The target is diadenosine tetraphosphate hydrolase from Candidatus Shapirobacteria.

Target sequence: MDDCIFCKIVKGDIPCYKVYEDDKYLGFLDIKPLNIGNSLLIPKDHHHWVYDVPNFGQYFEIAKKIALETKNIVNAEAVSFLTLGYEVPHAHIRIIPRFPNDLHTHGIDTNLIVNQSKEDFVEISAKIFNLLK

Starting minibinder: NKKKITEKEMAEIIKDLSEEFKGLGRLYLEAFNAGDKKKVEAYYYVLQMFLGSEEVEKFFKKFDEAANQ

A model of the two together, with the target as the first chain:
């Protein structure tokens, strides 16, 4: 889709901090992270909702791989998965590391964006990508 | 008070960007011309995140000069 920001990221028109890539999926750090190491996993083909992505189970198995490596790299206690689709109508799994006493408490507040330095974006993405390639 | 950026001006504004960022620069300028405030804000943020300080300053200086003619 010419107007989809995530399709532009897949094409390389918009840069990203890549954490995973294969012929069907692209994973990258969210530049407005909800916690340190927060990433997104998207299909390369444009589907609006996560349940429209062919082989839905495989899609989440890859999200799990990213989650487990991210958990270890950023020393998170757990990882939350969230799927929305109202603002960007391209399927994405939000992979959100969780920490003791983080501000999300009983749920994820998508307005609670944390500071993550450019150096951390580069370091975290490179570590995850190299472990998953 | 800001005018739309012509294709010739776009080429000049993005000329000194690294090849990998010329597409992003063009997307910002196209969003500006379309009056799409949400995309302008989003692309502004991405430019700040990925470009070096000197590239960002030069890009926006050239953009401001063109838009204020």
């Amino acid at each position: 889709m010419d107007d989809c920001i995530f399709c532009k990221i897949v094409k390389g028109d918009i840069p990203c901090y890549k954490v995973y890539e294969d012929d069907k999926y692209l994973g990258f750090l969210d530049i407005k992270p909800l916690n340190i190491g927060n990433s997104l996993l998207i299909p390369k083909d444009h589907h609006h909702w996560v349940y429209d992505v062919p082989n839905f189970g495989q899609y989440f198995e890859i999200a799990k791989k990213i989650a487990l490596e991210t958990k270890n790299i950023v020393n998170a206690e757990a990882v939350s998965f969230l799927t929305l689709g109202y603002e960007v109508p391209h399927a994405h799994i939000r992979i959100i590391p969780r920490f003791p006493n983080d501000l999300h408490t009983h749920g994820i507040d998508t307005n609670l964006i944390v500071n993550q330095s450019k150096e951390d974006f580069v370091e975290i993405s490179a570590k995850i990508f190299n472990l998953l390639k | 008070n800001k005018k739309k950026i012509t294709e010739k001006e776009m080429a000049e504004i993005i000329k000194d960007l690294s090849e990998e960022f010329k597409g992003l620069g063009r997307l910002y300028l196209e969003a500006f011309n379309a009056g799409d405030k949400k995309k302008v804000e989003a692309y502004y943020y991405v430019l700040q995140m990925f470009l070096g300080s000197e590239e960002v300053e030069k890009f926006f200086k050239k953009f401001d000069e063109a838009a204020n003619q």

Every structure and outcome here is a computed prediction, not a measurement.

## F50V

The binder's F50, on helix 3, rests against target P15, C16, Y17 and I31. If we keep only predicted gains in binding, does F50V qualify? It doesn't; predicted binding drops sharply. No reliable pose emerges, probably because valine is too short to cover the ring's patch.

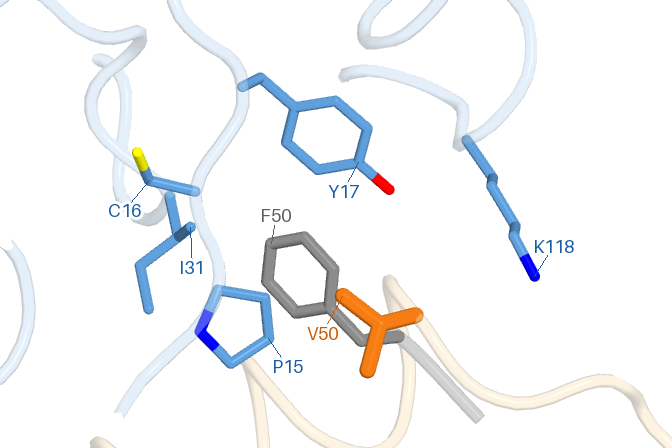
F50V beside target P15, C16, Y17, I31 and K118, with the old side chain gray, the new orange and the target blue. The close-ups each come from a single predicted structure, whose polar contacts are dashed; only those that persist from model to model count as bonds in the text.

## F21W+Y43L+V46I+F50L

F21 and V46 touch target P15, Y43 meets target I14, and F50 covers its patch. How do these mutations change predicted affinity? They lower it greatly, leaving the placement uncertain. Losing F50's ring is a plausible cause, though not an isolated one.

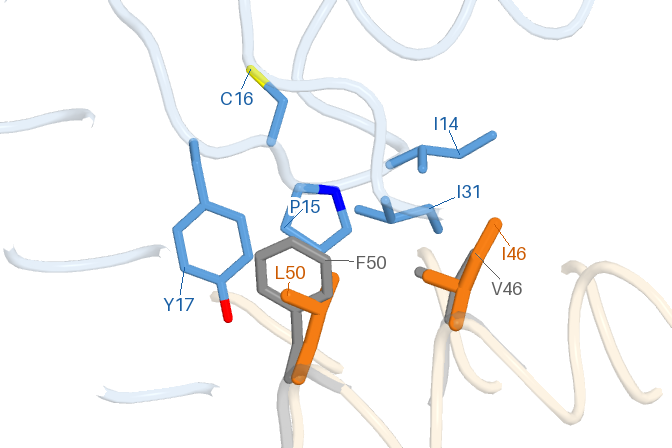
F50L and V46I, overlaid on the earlier pose, near target I14, P15, Y17 and I31.

## G23P

G23, on helix 2, only grazes target D13. Does proline weaken or strengthen the modelled grip? It strengthens it greatly, and G23P becomes the baseline. Proline's ring now lies against D13, and its rigidity may also steady the backbone where glycine allowed movement.

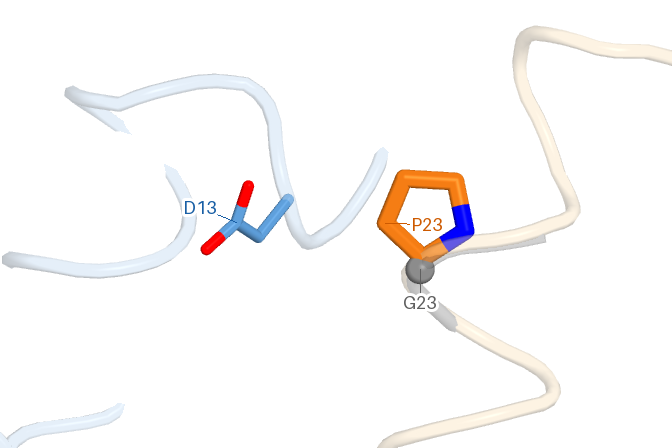
G23P beside target D13.

## F21V+L24E+F50A+L51F

F21, L24 and F50 all contact target P15, while loop residue L51 brushes target K118. Is this variant expected to increase affinity? No; a large decrease is expected, with no dependable pose. Smaller side chains and a new charge around P15 probably dismantle the nonpolar contact.

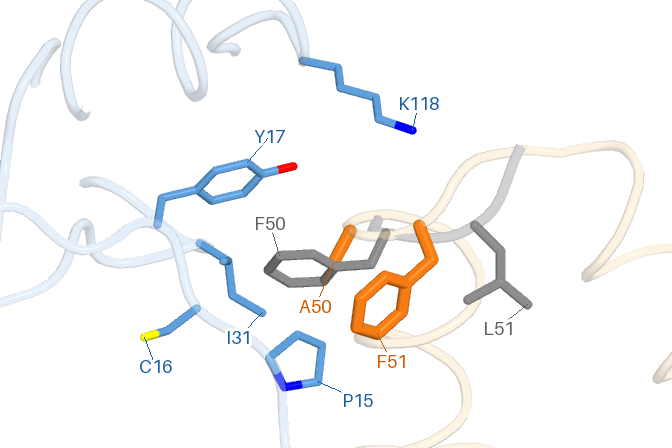
F50A and L51F, overlaid on the earlier pose, near target P15, Y17, I31 and K118.

## L24Y+M49L

L24 touches target P15, and M49 reaches target I31 and F121. Suppose we claim this variant beats the baseline: would you agree? You shouldn't; predicted binding is far worse, and the pose is unresolved even with F50 intact. Tyrosine may crowd P15, but either mutation could be responsible.

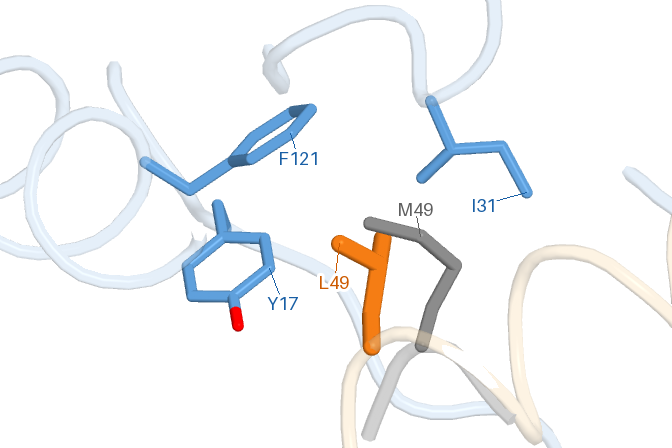
M49L near target Y17, I31 and F121.

## F21Q+L24W+K39T+F50K

F21, L24 and F50 surround target P15, and K39 forms a salt bridge with target D3. Does this variant bind more tightly in the model? No, far less tightly, and without a trustworthy pose. Polar replacements for both phenylalanines, a bulky tryptophan and the missing charge pair could each contribute.

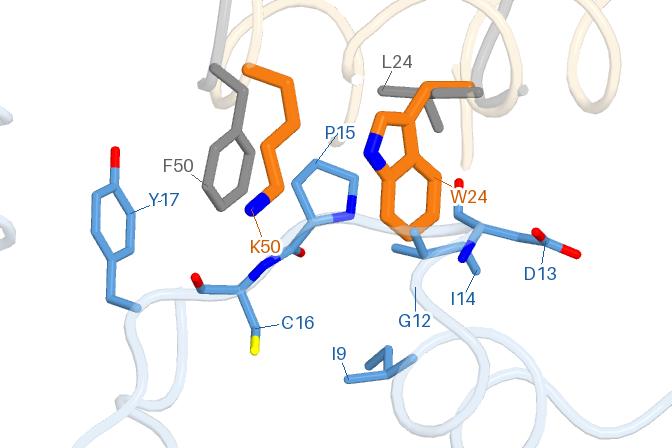
F50K and L24W, overlaid on the earlier pose, near target D13, I14, P15 and Y17.

## F50W

In this baseline, F50 contacts target P15, C16 and Y17. Does a larger ring earn a place? It doesn't; computed binding falls steeply. Tryptophan touches the same residues, so the contacts don't explain the loss. Given F50V, the site may need phenylalanine's particular size and shape.

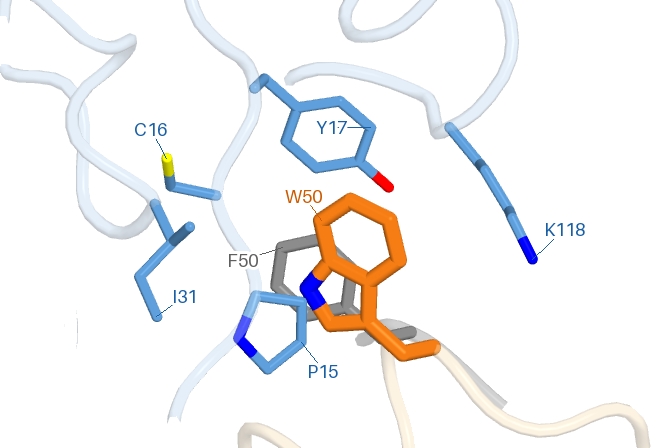
F50W beside target P15, C16, Y17, I31 and K118.

## L24I+F32S

L24 leans on target P15, while F32, also on helix 2, has no lasting target contact. What happens to predicted affinity? It rises, making this variant the baseline.

I24 keeps P15 and adds a hydrogen bond between its backbone and that of target D13. V46 gains target I14, and Q48 and M49 gain backbone hydrogen bonds to target K118 and Y17, respectively. S32 stays off the interface. The binder may be seating better, though this comparison cannot separate the mutations.

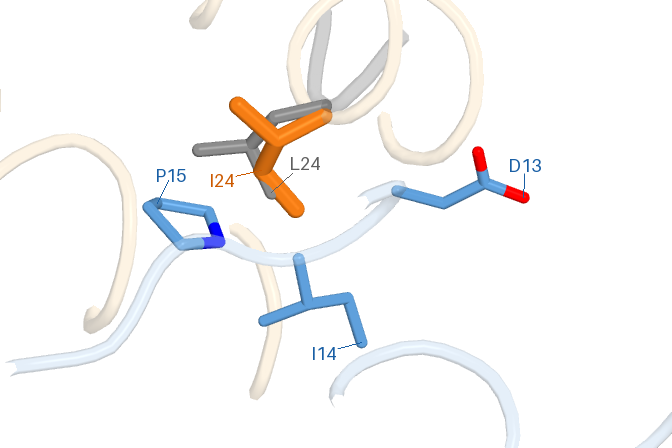
L24I beside target D13, I14 and P15.

## K58T+E65A

Neither of these helix 4 residues steadily touches the target. Does replacing them loosen or tighten the grip? Neither; the predicted grip is essentially unchanged, and the baseline stays. The replacements make no stable contact either, which likely explains the indifference.

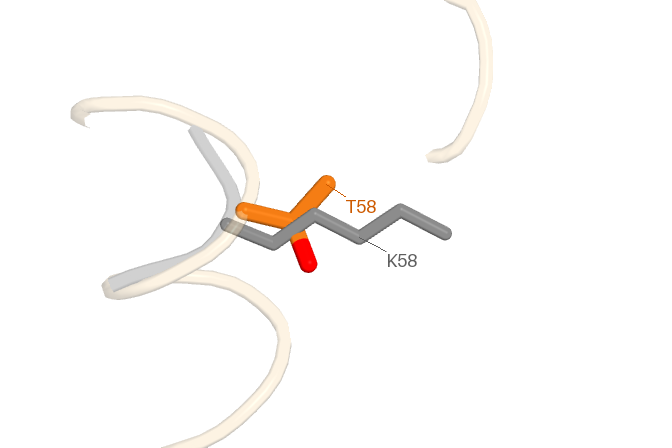
K58T, with no target residue close enough to draw.

## P23K+L27R+K39Y+F50M

P23 meets target D13, L27 spans target K8, D13 and I14, K39 pairs with target D3, and F50 covers its patch. Should we expect higher affinity? No; we expect much lower affinity, and no convincing pose appears. New positive charges near D13 might seem attractive, but the variant probably sacrifices too much close packing, along with the D3 bridge.

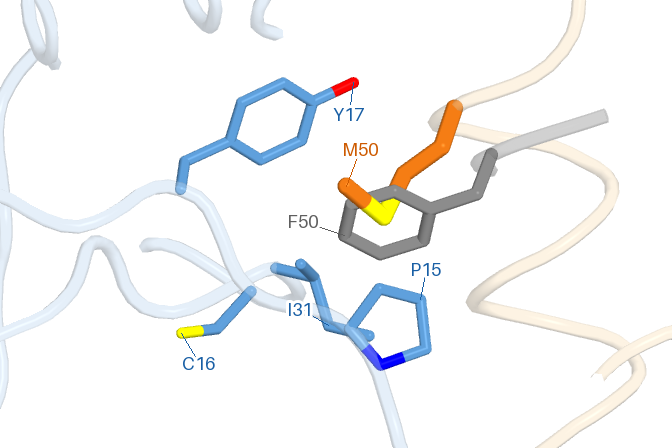
F50M near target P15, C16, Y17 and I31.

## V46I

V46 sits against target I14 and P15. Would you agree that isoleucine makes a better binder? The prediction disagrees; it is about equal, so valine stays. Isoleucine keeps the same partners, suggesting room for an extra carbon but little reward.

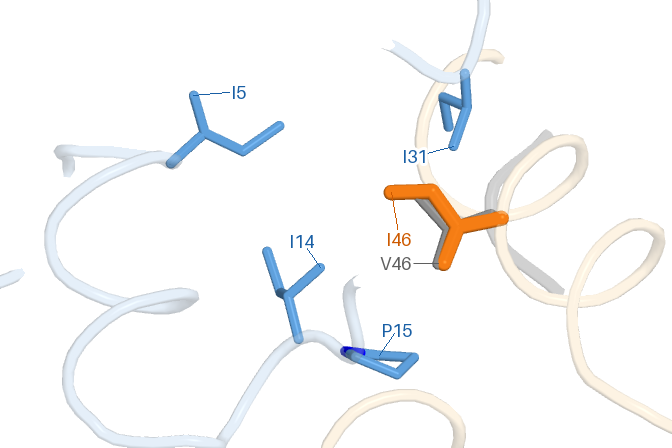
V46I beside target I5, I14, P15 and I31.

## D36N+Q48S+M49V+V56F

Q48 and M49 make backbone hydrogen bonds to target K118 and Y17, and M49 also touches target I31 and F121. D36 and V56 lack steady target contacts. Is the variant predicted to bind more tightly? Yes, and it becomes the baseline.

Both bonds and the F121 contact disappear, while V49 keeps I31. A backbone hydrogen bond to K118 appears at F50 as another is lost at L51. N36, S48 and F56 have no steady partners. These contacts don't readily explain the gain, and no single mutation can take credit.

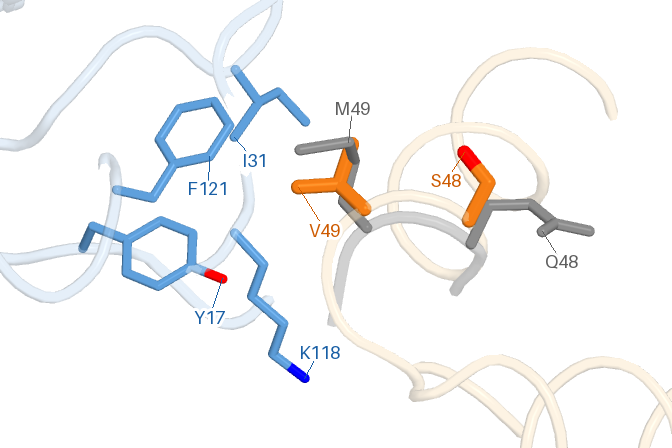
M49V and Q48S near target Y17, I31, K118 and F121.

## I24L

I24 touches target P15 and shares a backbone hydrogen bond with target D13. Is returning to leucine worth keeping? It isn't; predicted binding goes down. Leucine retains both interactions, but V46 loses target I14 and P15 while Y43 picks up I14. Isoleucine's branch near the backbone may help position helix 3, which supports a role for L24I in the earlier gain.

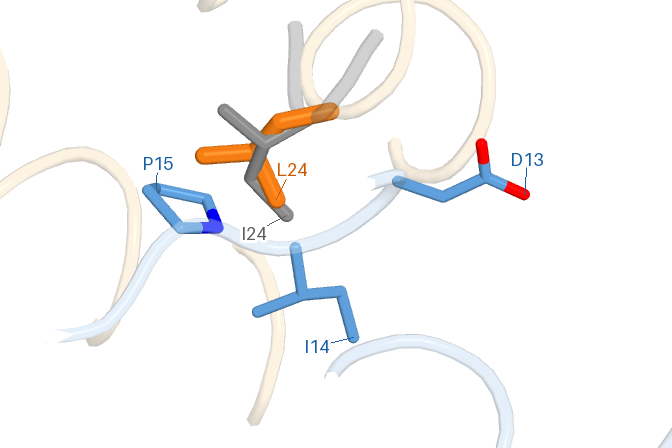
I24L beside target D13, I14 and P15.

## F21K+K39E+A42L+F50L

F21 and F50 contact target P15, K39 pairs with target D3, and A42 has no regular partner. How does computed affinity respond? It falls a long way, and the pose becomes unreliable. Glutamate could repel D3, and removing both rings probably weakens packing around P15.

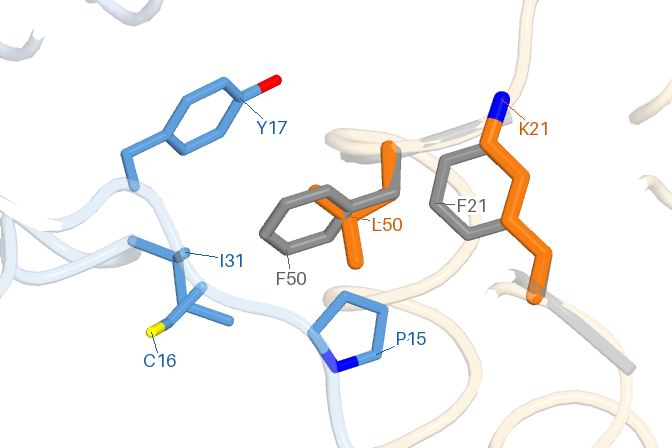
F50L and F21K near target P15, C16, Y17 and I31.

## L27F+Y43M+Y45R+F50V

L27 contacts target K8, D13 and I14, while Y43 skims K8 and I14. Y45 lies against target I31 and K32, hydrogen bonding to I31's backbone, and F50 covers its patch. Is the modelled grip weaker or stronger? Much weaker, with no credible pose. F50V was damaging alone, so we learn little about its companions.

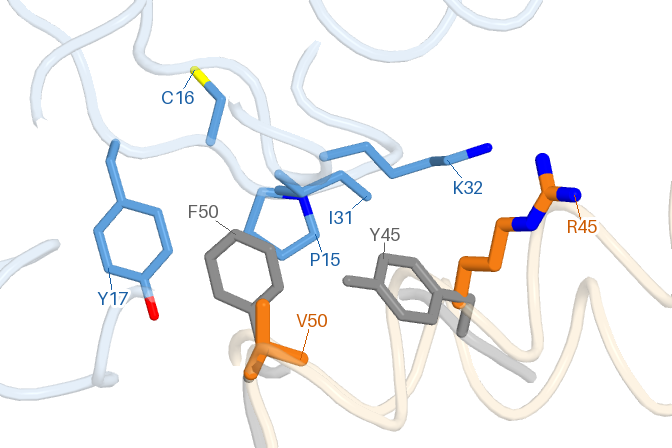
F50V and Y45R near target P15, Y17, I31 and K32.

## I24L+K39S+L51F+G52T

I24 engages target D13 and P15, K39 bridges to target D3, and L51 and G52 graze target K118. Is an increase in affinity expected? No, a decrease is. L24 keeps those partners, but the other replacements make no steady contact, and V46 again loses target I14 and P15. I24L may account for the decline, leaving the salt bridge's value uncertain.

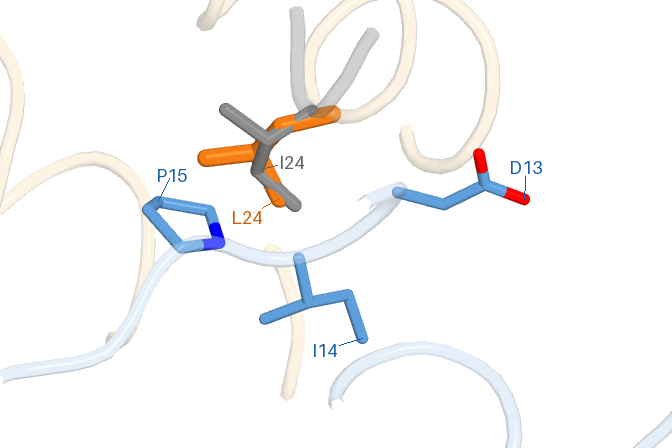
I24L near target D13, I14 and P15.

## What does this target want?

The best design carries G23P+L24I+F32S+D36N+Q48S+M49V+V56F. It is predicted to bind far better than the start, with a confidently modelled interface.

Final sequence: NKKKITEKEMAEIIKDLSEEFKPIGRLYLEASNAGNKKKVEAYYYVLSVFLGSEEFEKFFKKFDEAANQ

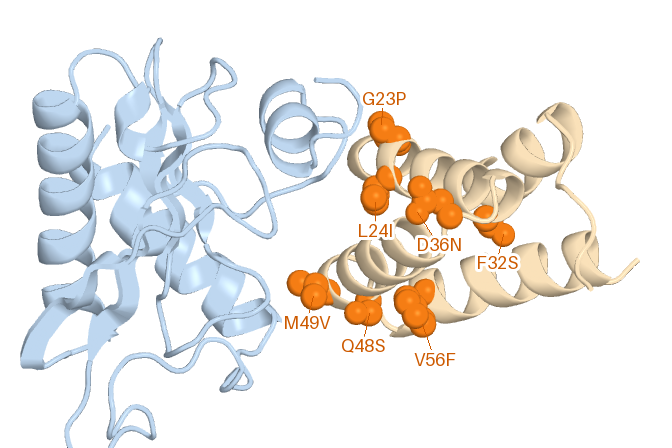
The final complex, with the target pale blue, the binder pale orange and side chains differing from the start as orange spheres.

The predictions favor close, mostly nonpolar packing along the target's D13–Y17 loop and I31. The clearest preferences in the binder are phenylalanine at 50, proline over glycine at 23, and isoleucine over leucine at 24. Position 46 accepts valine or isoleucine, and a compact valine at 49 suffices against target I31.

The modelled interface also uses F21's ring against target P15, L27 against target K8, D13 and I14, Y45's ring and hydrogen bond at target I31, and K39's positive charge opposite target D3. None was changed alone, so keeping them is a cautious choice.

Above all, the predictions argue against replacing F50, since every variant that does so fares far worse. Charged or bulkier replacements at 21 and 24 also look risky, though they appear only alongside other mutations.